The target was the group-specific protein from Bacillales.

Target sequence: MQNEEMDNIKIQIQKVMDLVYEKKNQREHKFLDTLLDKLKELSETVNTNSNIDELRKDSKLKGALRAYFDTNLVESYDEPLVIELDKLEVMLQQKTN

Starting binder: PPNHPPFDPAVKDRILKLLQKKGYTEETAKGVVANAALIPAPKKPPSDEEVERIVRLLERLYRYAGGELRKVQ

Here is the predicted structure of the unmutated complex.
């Protein structure tokens, strides 16, 4: 159960990374370099850490979607990178009862 | 910062109506709609489902900026 959720996070990280690489092939922008670095760091943390609650507390991706919308890179509200980055941030939010 | 053309007023009205239907205060609804300036506007009139997705995105952008989603009590 917790391992399954971590596996889903790993899959989602890779999905977002692939979309960042696709966008980098078309445009150079420091935001993309920064986001990719954060995604790589997060991926390493997920691979070496079994505690999802600790992962969520220390997530360096908080606000990444908002920062993306501050760039001139966004093509549409429903482009793949917006959708998949939003999903990833939701997965990384702390759950509350 | 991006400089997007403004949303069609008719689409903004549909967004505001959904926010009111959700029970948000006028202050919250206006704050949420203000985030539309960050988003490339739909090039075609959006379906009702597309408007609902836009509203959810605007809610998240408002919260990321520190906004509180307040409802009429």
């Amino acid at each position: 159960m917790q391992n399954e959720e971590m596996d889903n996070i790993k899959i989602q990280i890779q999905k977002v990374m692939d979309l960042v690489y696709e966008k980098k092939n078309q445009r150079e922008h420091k935001f993309l370099d920064t986001l990719l670095d954060k995604l790589k760091e997060l991926s390493e943390t997920v691979n070496t850490n079994s505690n999802i609650d600790e992962l969520r507390k220390d997530s360096k991706l908080k606000g990444a979607l908002r920062a993306y919308f501050d760039t001139n890179l966004v093509e549409s509200y429903d482009e793949p990178l917006v959708i998949e980055l939003d999903k990833l941030e939701v997965m990384l939010q702390q759950k509350t009862n | 910062p991006p400089n997007h053309p403004p949303f069609d007023p008719a689409v903004k009205d549909r967004i505001l109506k959904l926010l009111q239907k959700k029970g948000y205060t006028e202050e919250t609804a206006k704050g949420v709609v203000a985030n539309a300036a960050l988003i490339p506007a739909p090039k075609k009139p959006p379906s009702d489902e597309e408007v609902e997705r836009i509203v959810r995105l605007l809610e998240r952008l408002y919260r990321y900026a520190g906004g509180e989603l307040r409802k009429v009590q």

All structures and binding outcomes here were predicted by computation, and none came from an experiment.

The first candidate was P40->Y/I54->M/R60->K. Binder loop residue P40 lay against target V74, E75 and S76, while in helix 3, I54 touched target Y77 and R60 formed a salt bridge with target D86. Carrying these mutations, the binder was predicted to bind far worse than the starting design, which remained the template for further changes. No reliable binding arrangement emerged, so the loss could not be traced to any one mutation.

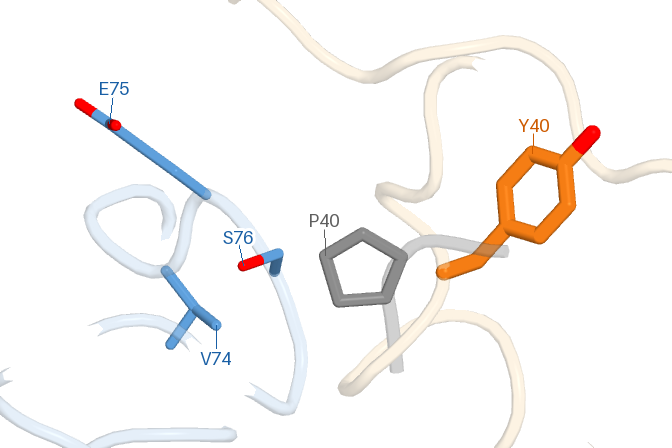
P40->Y beside target V74, E75 and S76, with the old side chain gray, the new one orange and target residues blue. The close-ups each come from a single predicted structure, whose polar contacts are dashed; only those that persist from model to model count as bonds in the text.

E50->Q/I54->R/L57->R changed helix 3, where E50 sat near the like-charged target D78, I54 met target Y77, and L57 met target F69 and Y77. Applied to this binder, the set was predicted to be detrimental to binding. The candidate could not be placed with confidence. Putting two charged arginines against an aromatic patch plausibly cost more than any relief of acid repulsion gained.

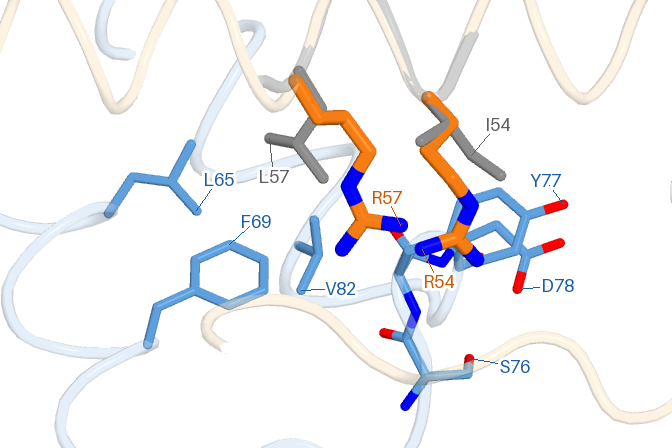
L57->R and I54->R, laid onto the template's pose, near target F69, Y77 and D78.

In P40->R/E50->F/R53->Y, the loop lost its proline beside target V74 to S76, and helix 3 lost the glutamate near target D78 and an arginine that grazed target Y77. The prediction suggested that these mutations might render the binder less potent than the template. The modelled complex was too uncertain to show why.

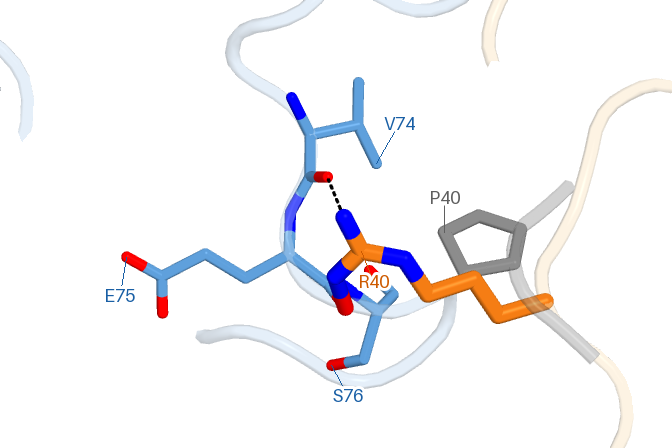
P40->R beside target V74, E75 and S76.

L38->Q/I39->W/R60->H altered a helix 2 leucine resting on target R66, a loop isoleucine against target F69 and Y77, and the arginine paired with target D86. The mutant was expected to bind less avidly than the template. It had no well-defined placement, although histidine, shorter and mostly uncharged, would probably replace the salt bridge poorly.

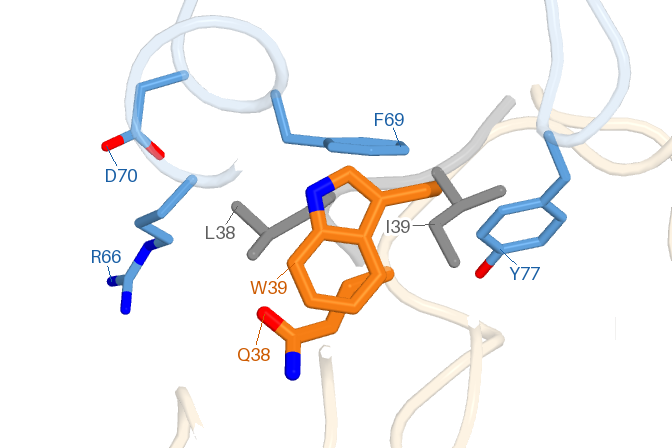
I39->W and L38->Q near target R66, F69, D70 and Y77.

L38->V alone shortened the helix 2 side chain that touched target R66. The prediction for this mutation: binding went up. V38 reached both R66 and F69 of the target. Binder H4 gained a hydrogen bond to the F69 backbone, P2 met target T71, and P40 exchanged target E75 for F69. The compact valine may have let its neighbours settle closer around that ring. This candidate became the template.

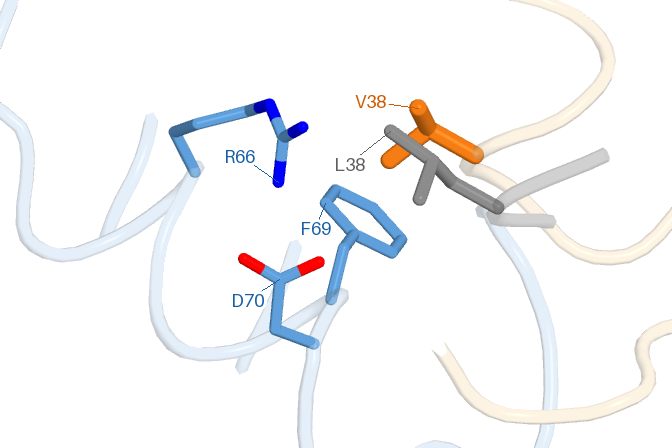
L38->V beside target R66, F69 and D70.

A37->P/V38->L/Y64->E came next. In helix 2, A37 had no lasting target contact and V38 touched target R66 and F69; in helix 3, Y64 leaned on R66. According to the prediction, the variant bound better than the template, and it was carried forward.

The binder shifted, and P37 met target R66 and F69 while its backbone hydrogen-bonded to target Y77. Binder F7 also reached Y77, and the N35 backbone bonded to R66. L38 only brushed F69, and E64 lay near the like-charged target E89. The new contacts around proline may have outweighed these apparent costs, but no mutation was isolated.

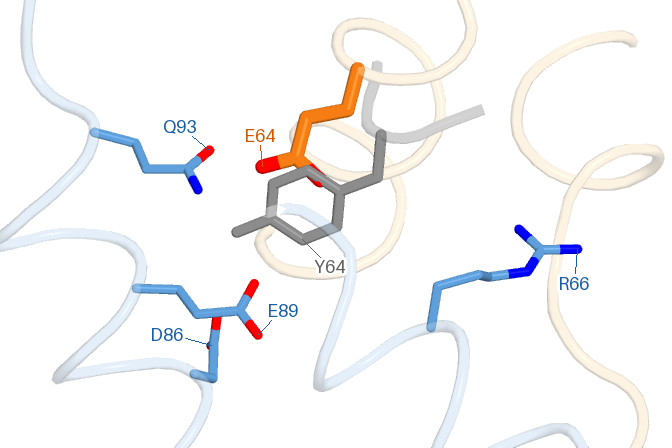
Y64->E among target R66, D86, E89 and Q93.

P1->S/E49->K/L57->I changed two residues without steady target contacts, at the N terminus and in helix 3, along with a leucine now lying against target L65, F69 and Y77. Carrying all three, the binder was predicted to bind better and became the template. S1 and K49 stayed clear of the target, I57 touched target Y77 and D86, and P37 lost its hydrogen bond. These contacts did not readily explain the gain.

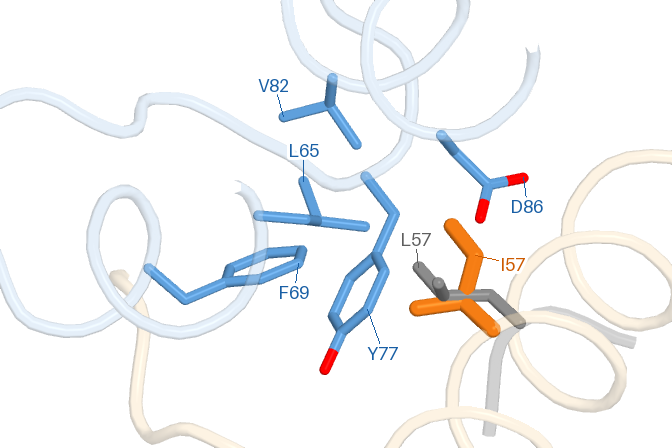
L57->I among target L65, F69, Y77, V82 and D86.

R53->Q replaced a helix 3 arginine that by now formed a salt bridge with target D78 and touched target I83. Applied to this template, it was predicted to be detrimental. Q53 kept the I83 contact but lost the charge pair, the likely cause of the decline, even though the binder's P37 backbone regained its bond to target Y77.

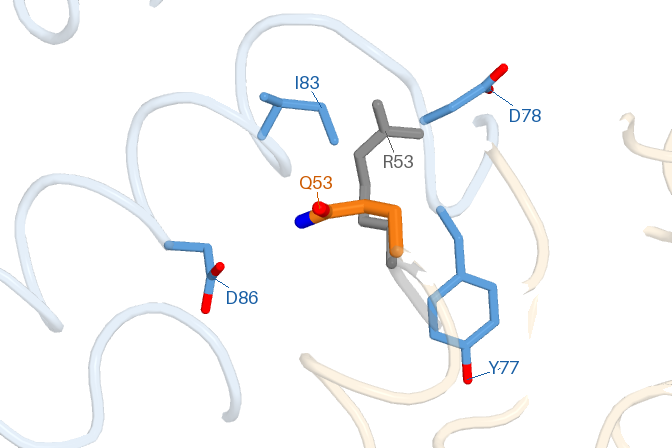
R53->Q near target Y77, D78, I83 and D86.

F7->W/R53->Q/R56->L combined the same removal of the D78 salt bridge with changes to loop residue F7, which lay against target Y77, and helix 3 residue R56, which skimmed target D86. The prediction suggested that together they might render the binder more potent, and this candidate became the template.

In a shifted pose, Q53 touched target Y77 and I83, while W7 and L56 made only glancing contacts. Binder L38 engaged target R66 through packing and a backbone hydrogen bond, taking over from N35 and P37, and P40 replaced P37 against target F69. The value of glutamine at position 53 thus seemed to depend on the accompanying mutations and the pose.

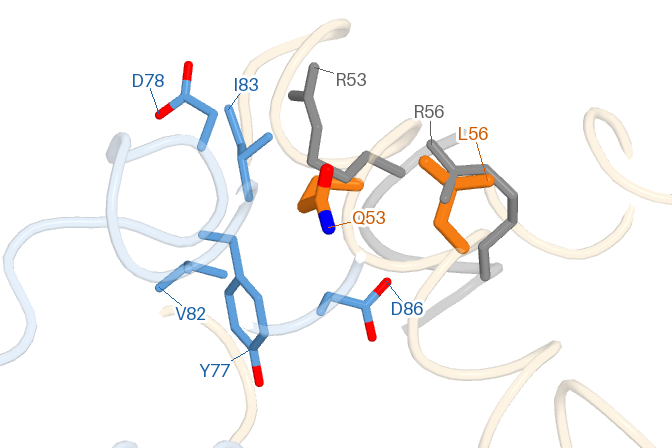
R53->Q and R56->L near target Y77, D78, I83 and D86.

N3->E/K49->E/L61->A changed a loop asparagine with no stable target partner and two helix 3 residues: K49, now touching target D78, and L61, resting on target R66. The mutant was expected to bind far less avidly than the template. Neither E3 nor A61 held the target, and binder L38 lost its hydrogen bond to R66. E49 still touched D78, now acid against acid. Lost packing and added repulsion probably both contributed.

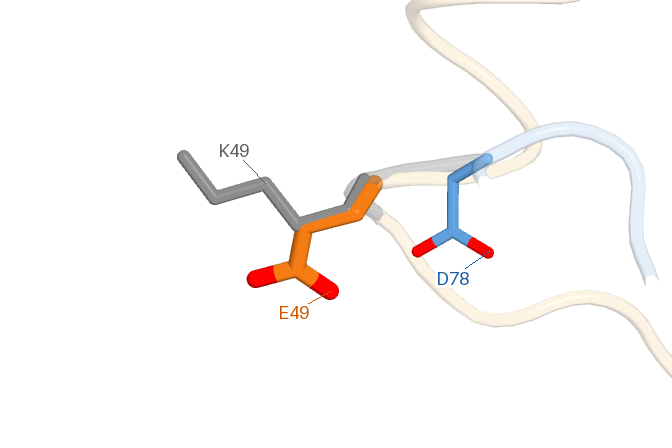
K49->E beside target D78.

L61->S changed only the helix 3 leucine against target R66. The computed result: binding went down. S61 made no steady contact and binder I39 lost target F69, although H4 gained a hydrogen bond to target D70. Serine, like alanine, was probably too short to cover the hydrocarbon stem of the target arginine.

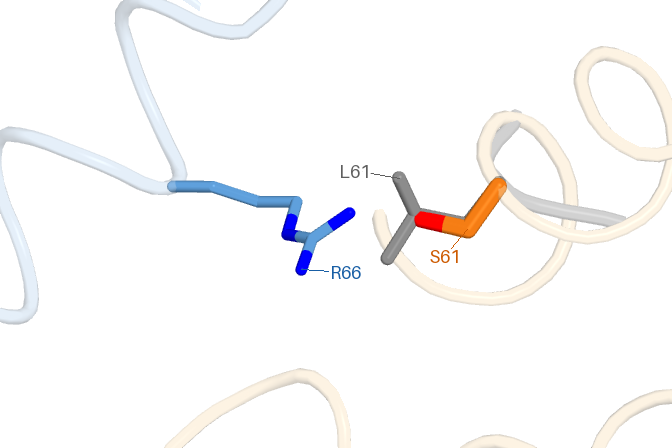
L61->S beside target R66.

R63->I replaced a helix 3 arginine that lay against target Q93 and hydrogen-bonded to it. According to the prediction, the variant bound about as well as the template, which was retained. I63 kept the packing without the hydrogen bond, suggesting that this bond added little, perhaps because water could satisfy the glutamine equally well.

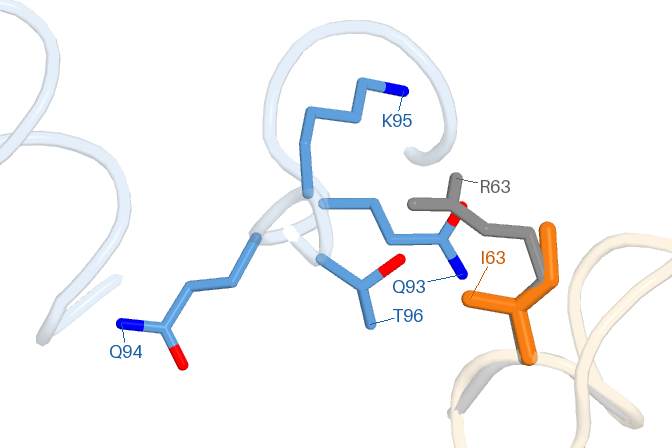
R63->I near target Q93, Q94, K95 and T96.

H4->Y/L38->Q/E50->I spanned the site. Loop residue H4 grazed target D70, L38 held target R66, and E50 touched target Y77 and D78 while hydrogen-bonding to the Y77 backbone. Carrying these mutations, the binder was predicted to bind far worse than the template.

Y4 bonded to the backbone of target N72, but Q38 left the interface and I50 kept only D78. The binder moved, and its P40 and P42 lost contacts with the target's aromatic pair. Removing an acid near D78 might have looked helpful, but isoleucine's side chain could not hydrogen-bond, and the looser hold on Y77 and R66 likely mattered more.

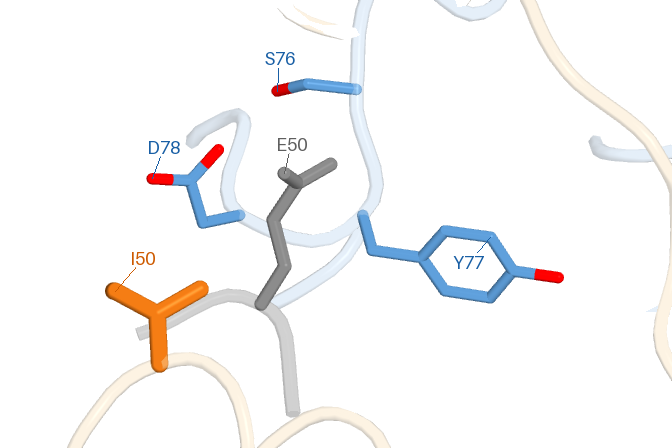
E50->I beside target S76, Y77 and D78.

N3->S/W7->F/Q53->R changed the noncontacting N3 and restored two earlier residues, where W7 brushed target Y77 and Q53 touched target Y77 and I83. Applied to this binder, the set was predicted to be strongly detrimental. S3 remained free, F7 met Y77 and R53 recovered its salt bridge with target D78. However, the pose shifted, with binder N35 and P37 again replacing L38 at target R66. The template's overall arrangement appeared to be worth more than that charge pair.

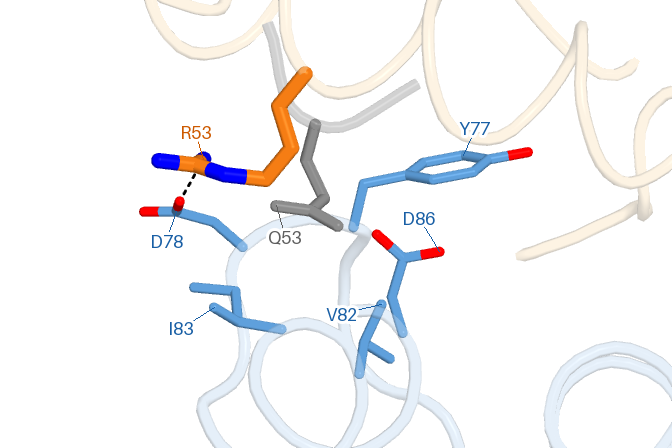
Q53->R near target Y77, D78, I83 and D86.

L56->R/I57->L/E64->F lay wholly in helix 3. L56 skimmed target D86, I57 nestled among target L65, F69, Y77 and D86, and E64 touched target Q93 near E89. The prediction suggested that the set might render the binder much less potent than the template. No dependable complex was available to explain this, and R56 and L57 had both been accommodated in earlier templates.

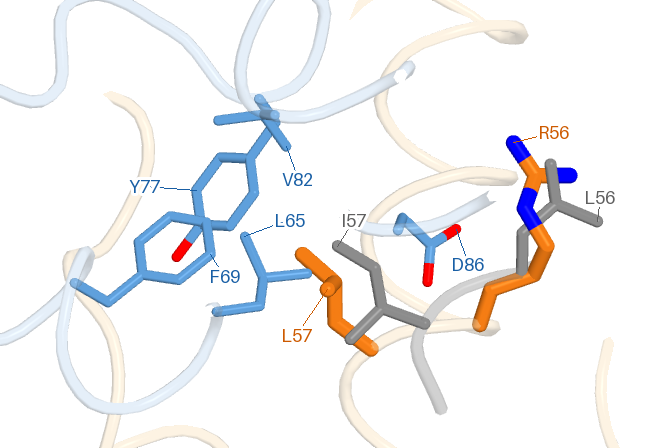
I57->L and L56->R near target L65, F69, Y77 and D86.

Q53->R/I57->E/R60->K altered the glutamine against target Y77 and I83, the isoleucine on the target's hydrophobic patch, and R60. That arginine formed salt bridges with target D86 and E89, touched V90 and made a backbone hydrogen bond to Q93. The mutant was expected to bind far less avidly than the template. Its placement was unresolved, but a glutamate among nonpolar groups and beside D86 would plausibly suffer both loss of hydration and repulsion.

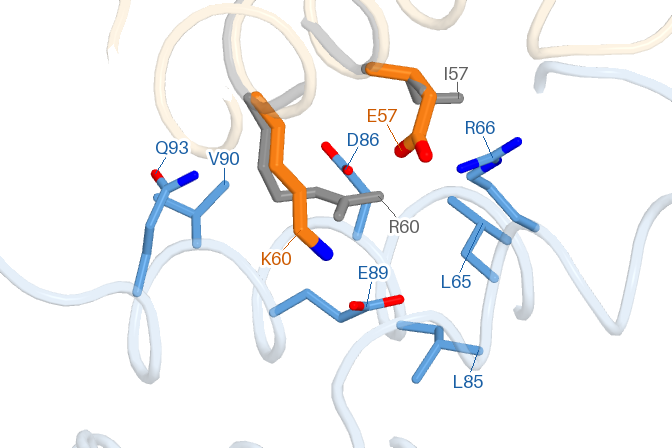
I57->E and R60->K, laid onto the template's pose, near target L65, D86, E89, V90 and Q93.

L38->F/E50->Q/E64->L enlarged the leucine on target R66 and removed two acids: E50, bonded to the target Y77 backbone near D78, and E64, beside target E89 and Q93. The prediction here: binding went down sharply. With no trustworthy pose the cause stayed open, but removing like-charge pairs was evidently no guarantee of improvement.

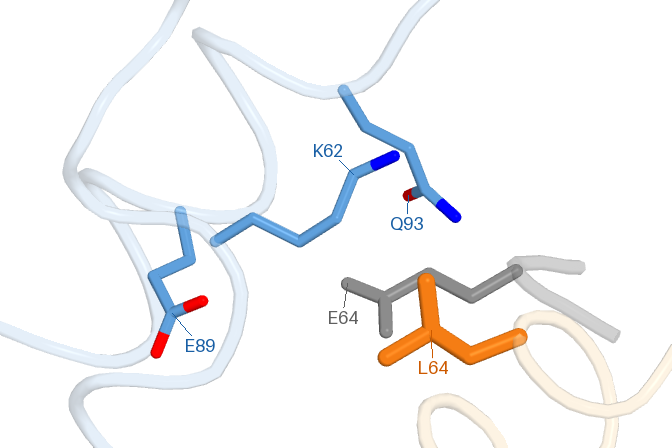
E64->L near target K62, E89 and Q93.

N3->Y/I57->K/R63->T changed the free loop asparagine, the isoleucine against target L65, F69, Y77 and D86, and the arginine bonded to target Q93. According to the prediction, the variant bound far worse than the template. It found no convincing position on the target. Lysine could in principle pair with D86, but every candidate with a charge at position 57 had fared poorly, suggesting a need for nonpolar packing there.

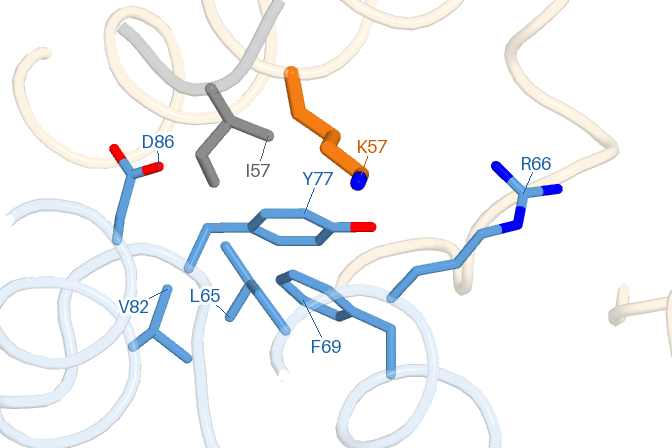
I57->K among target L65, R66, F69, Y77, V82 and D86.

The best design overall was therefore the template established by F7->W/R53->Q/R56->L. It differed from the start by P1->S/F7->W/A37->P/E49->K/R53->Q/R56->L/L57->I/Y64->E and was predicted to bind far better, through a confidently modelled interface.

Final binder: SPNHPPWDPAVKDRILKLLQKKGYTEETAKGVVANAPLIPAPKKPPSDKEVEQIVLILERLYREAGGELRKVQ

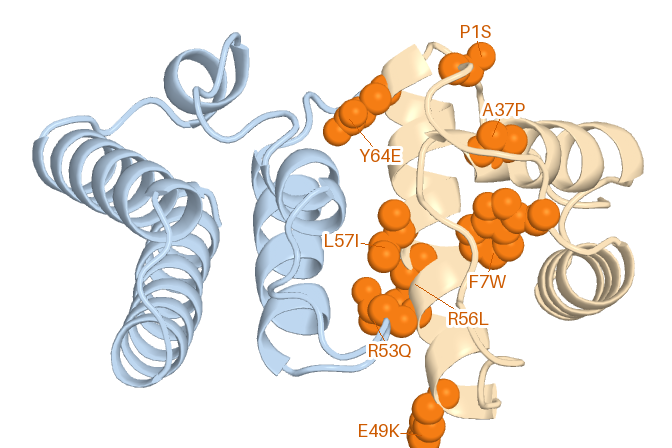
The whole final complex, with the target pale blue, the binder pale orange and side chains that differ from the start as orange spheres.

The predictions favored a binder that covered target F69 and Y77 with nonpolar side chains: I39, P40 and P42 from the loop, and I54 and I57 from helix 3. Leucines at binder positions 38 and 61 suited target R66, although valine at 38 had been preferred in the starting background. Around this core, the favored design used E50 to hydrogen-bond to the target Y77 backbone and R60 to pair with target D86 and E89. Q53 was favored only alongside W7 and L56, while position 63 accepted either arginine or isoleucine against target Q93.

The predictions disfavored a small side chain at binder position 61. Less certainly, because these mutations always came with others, they also disfavored charge at 57, glutamine or phenylalanine at 38, and replacement of P40, E50, I54 or R60.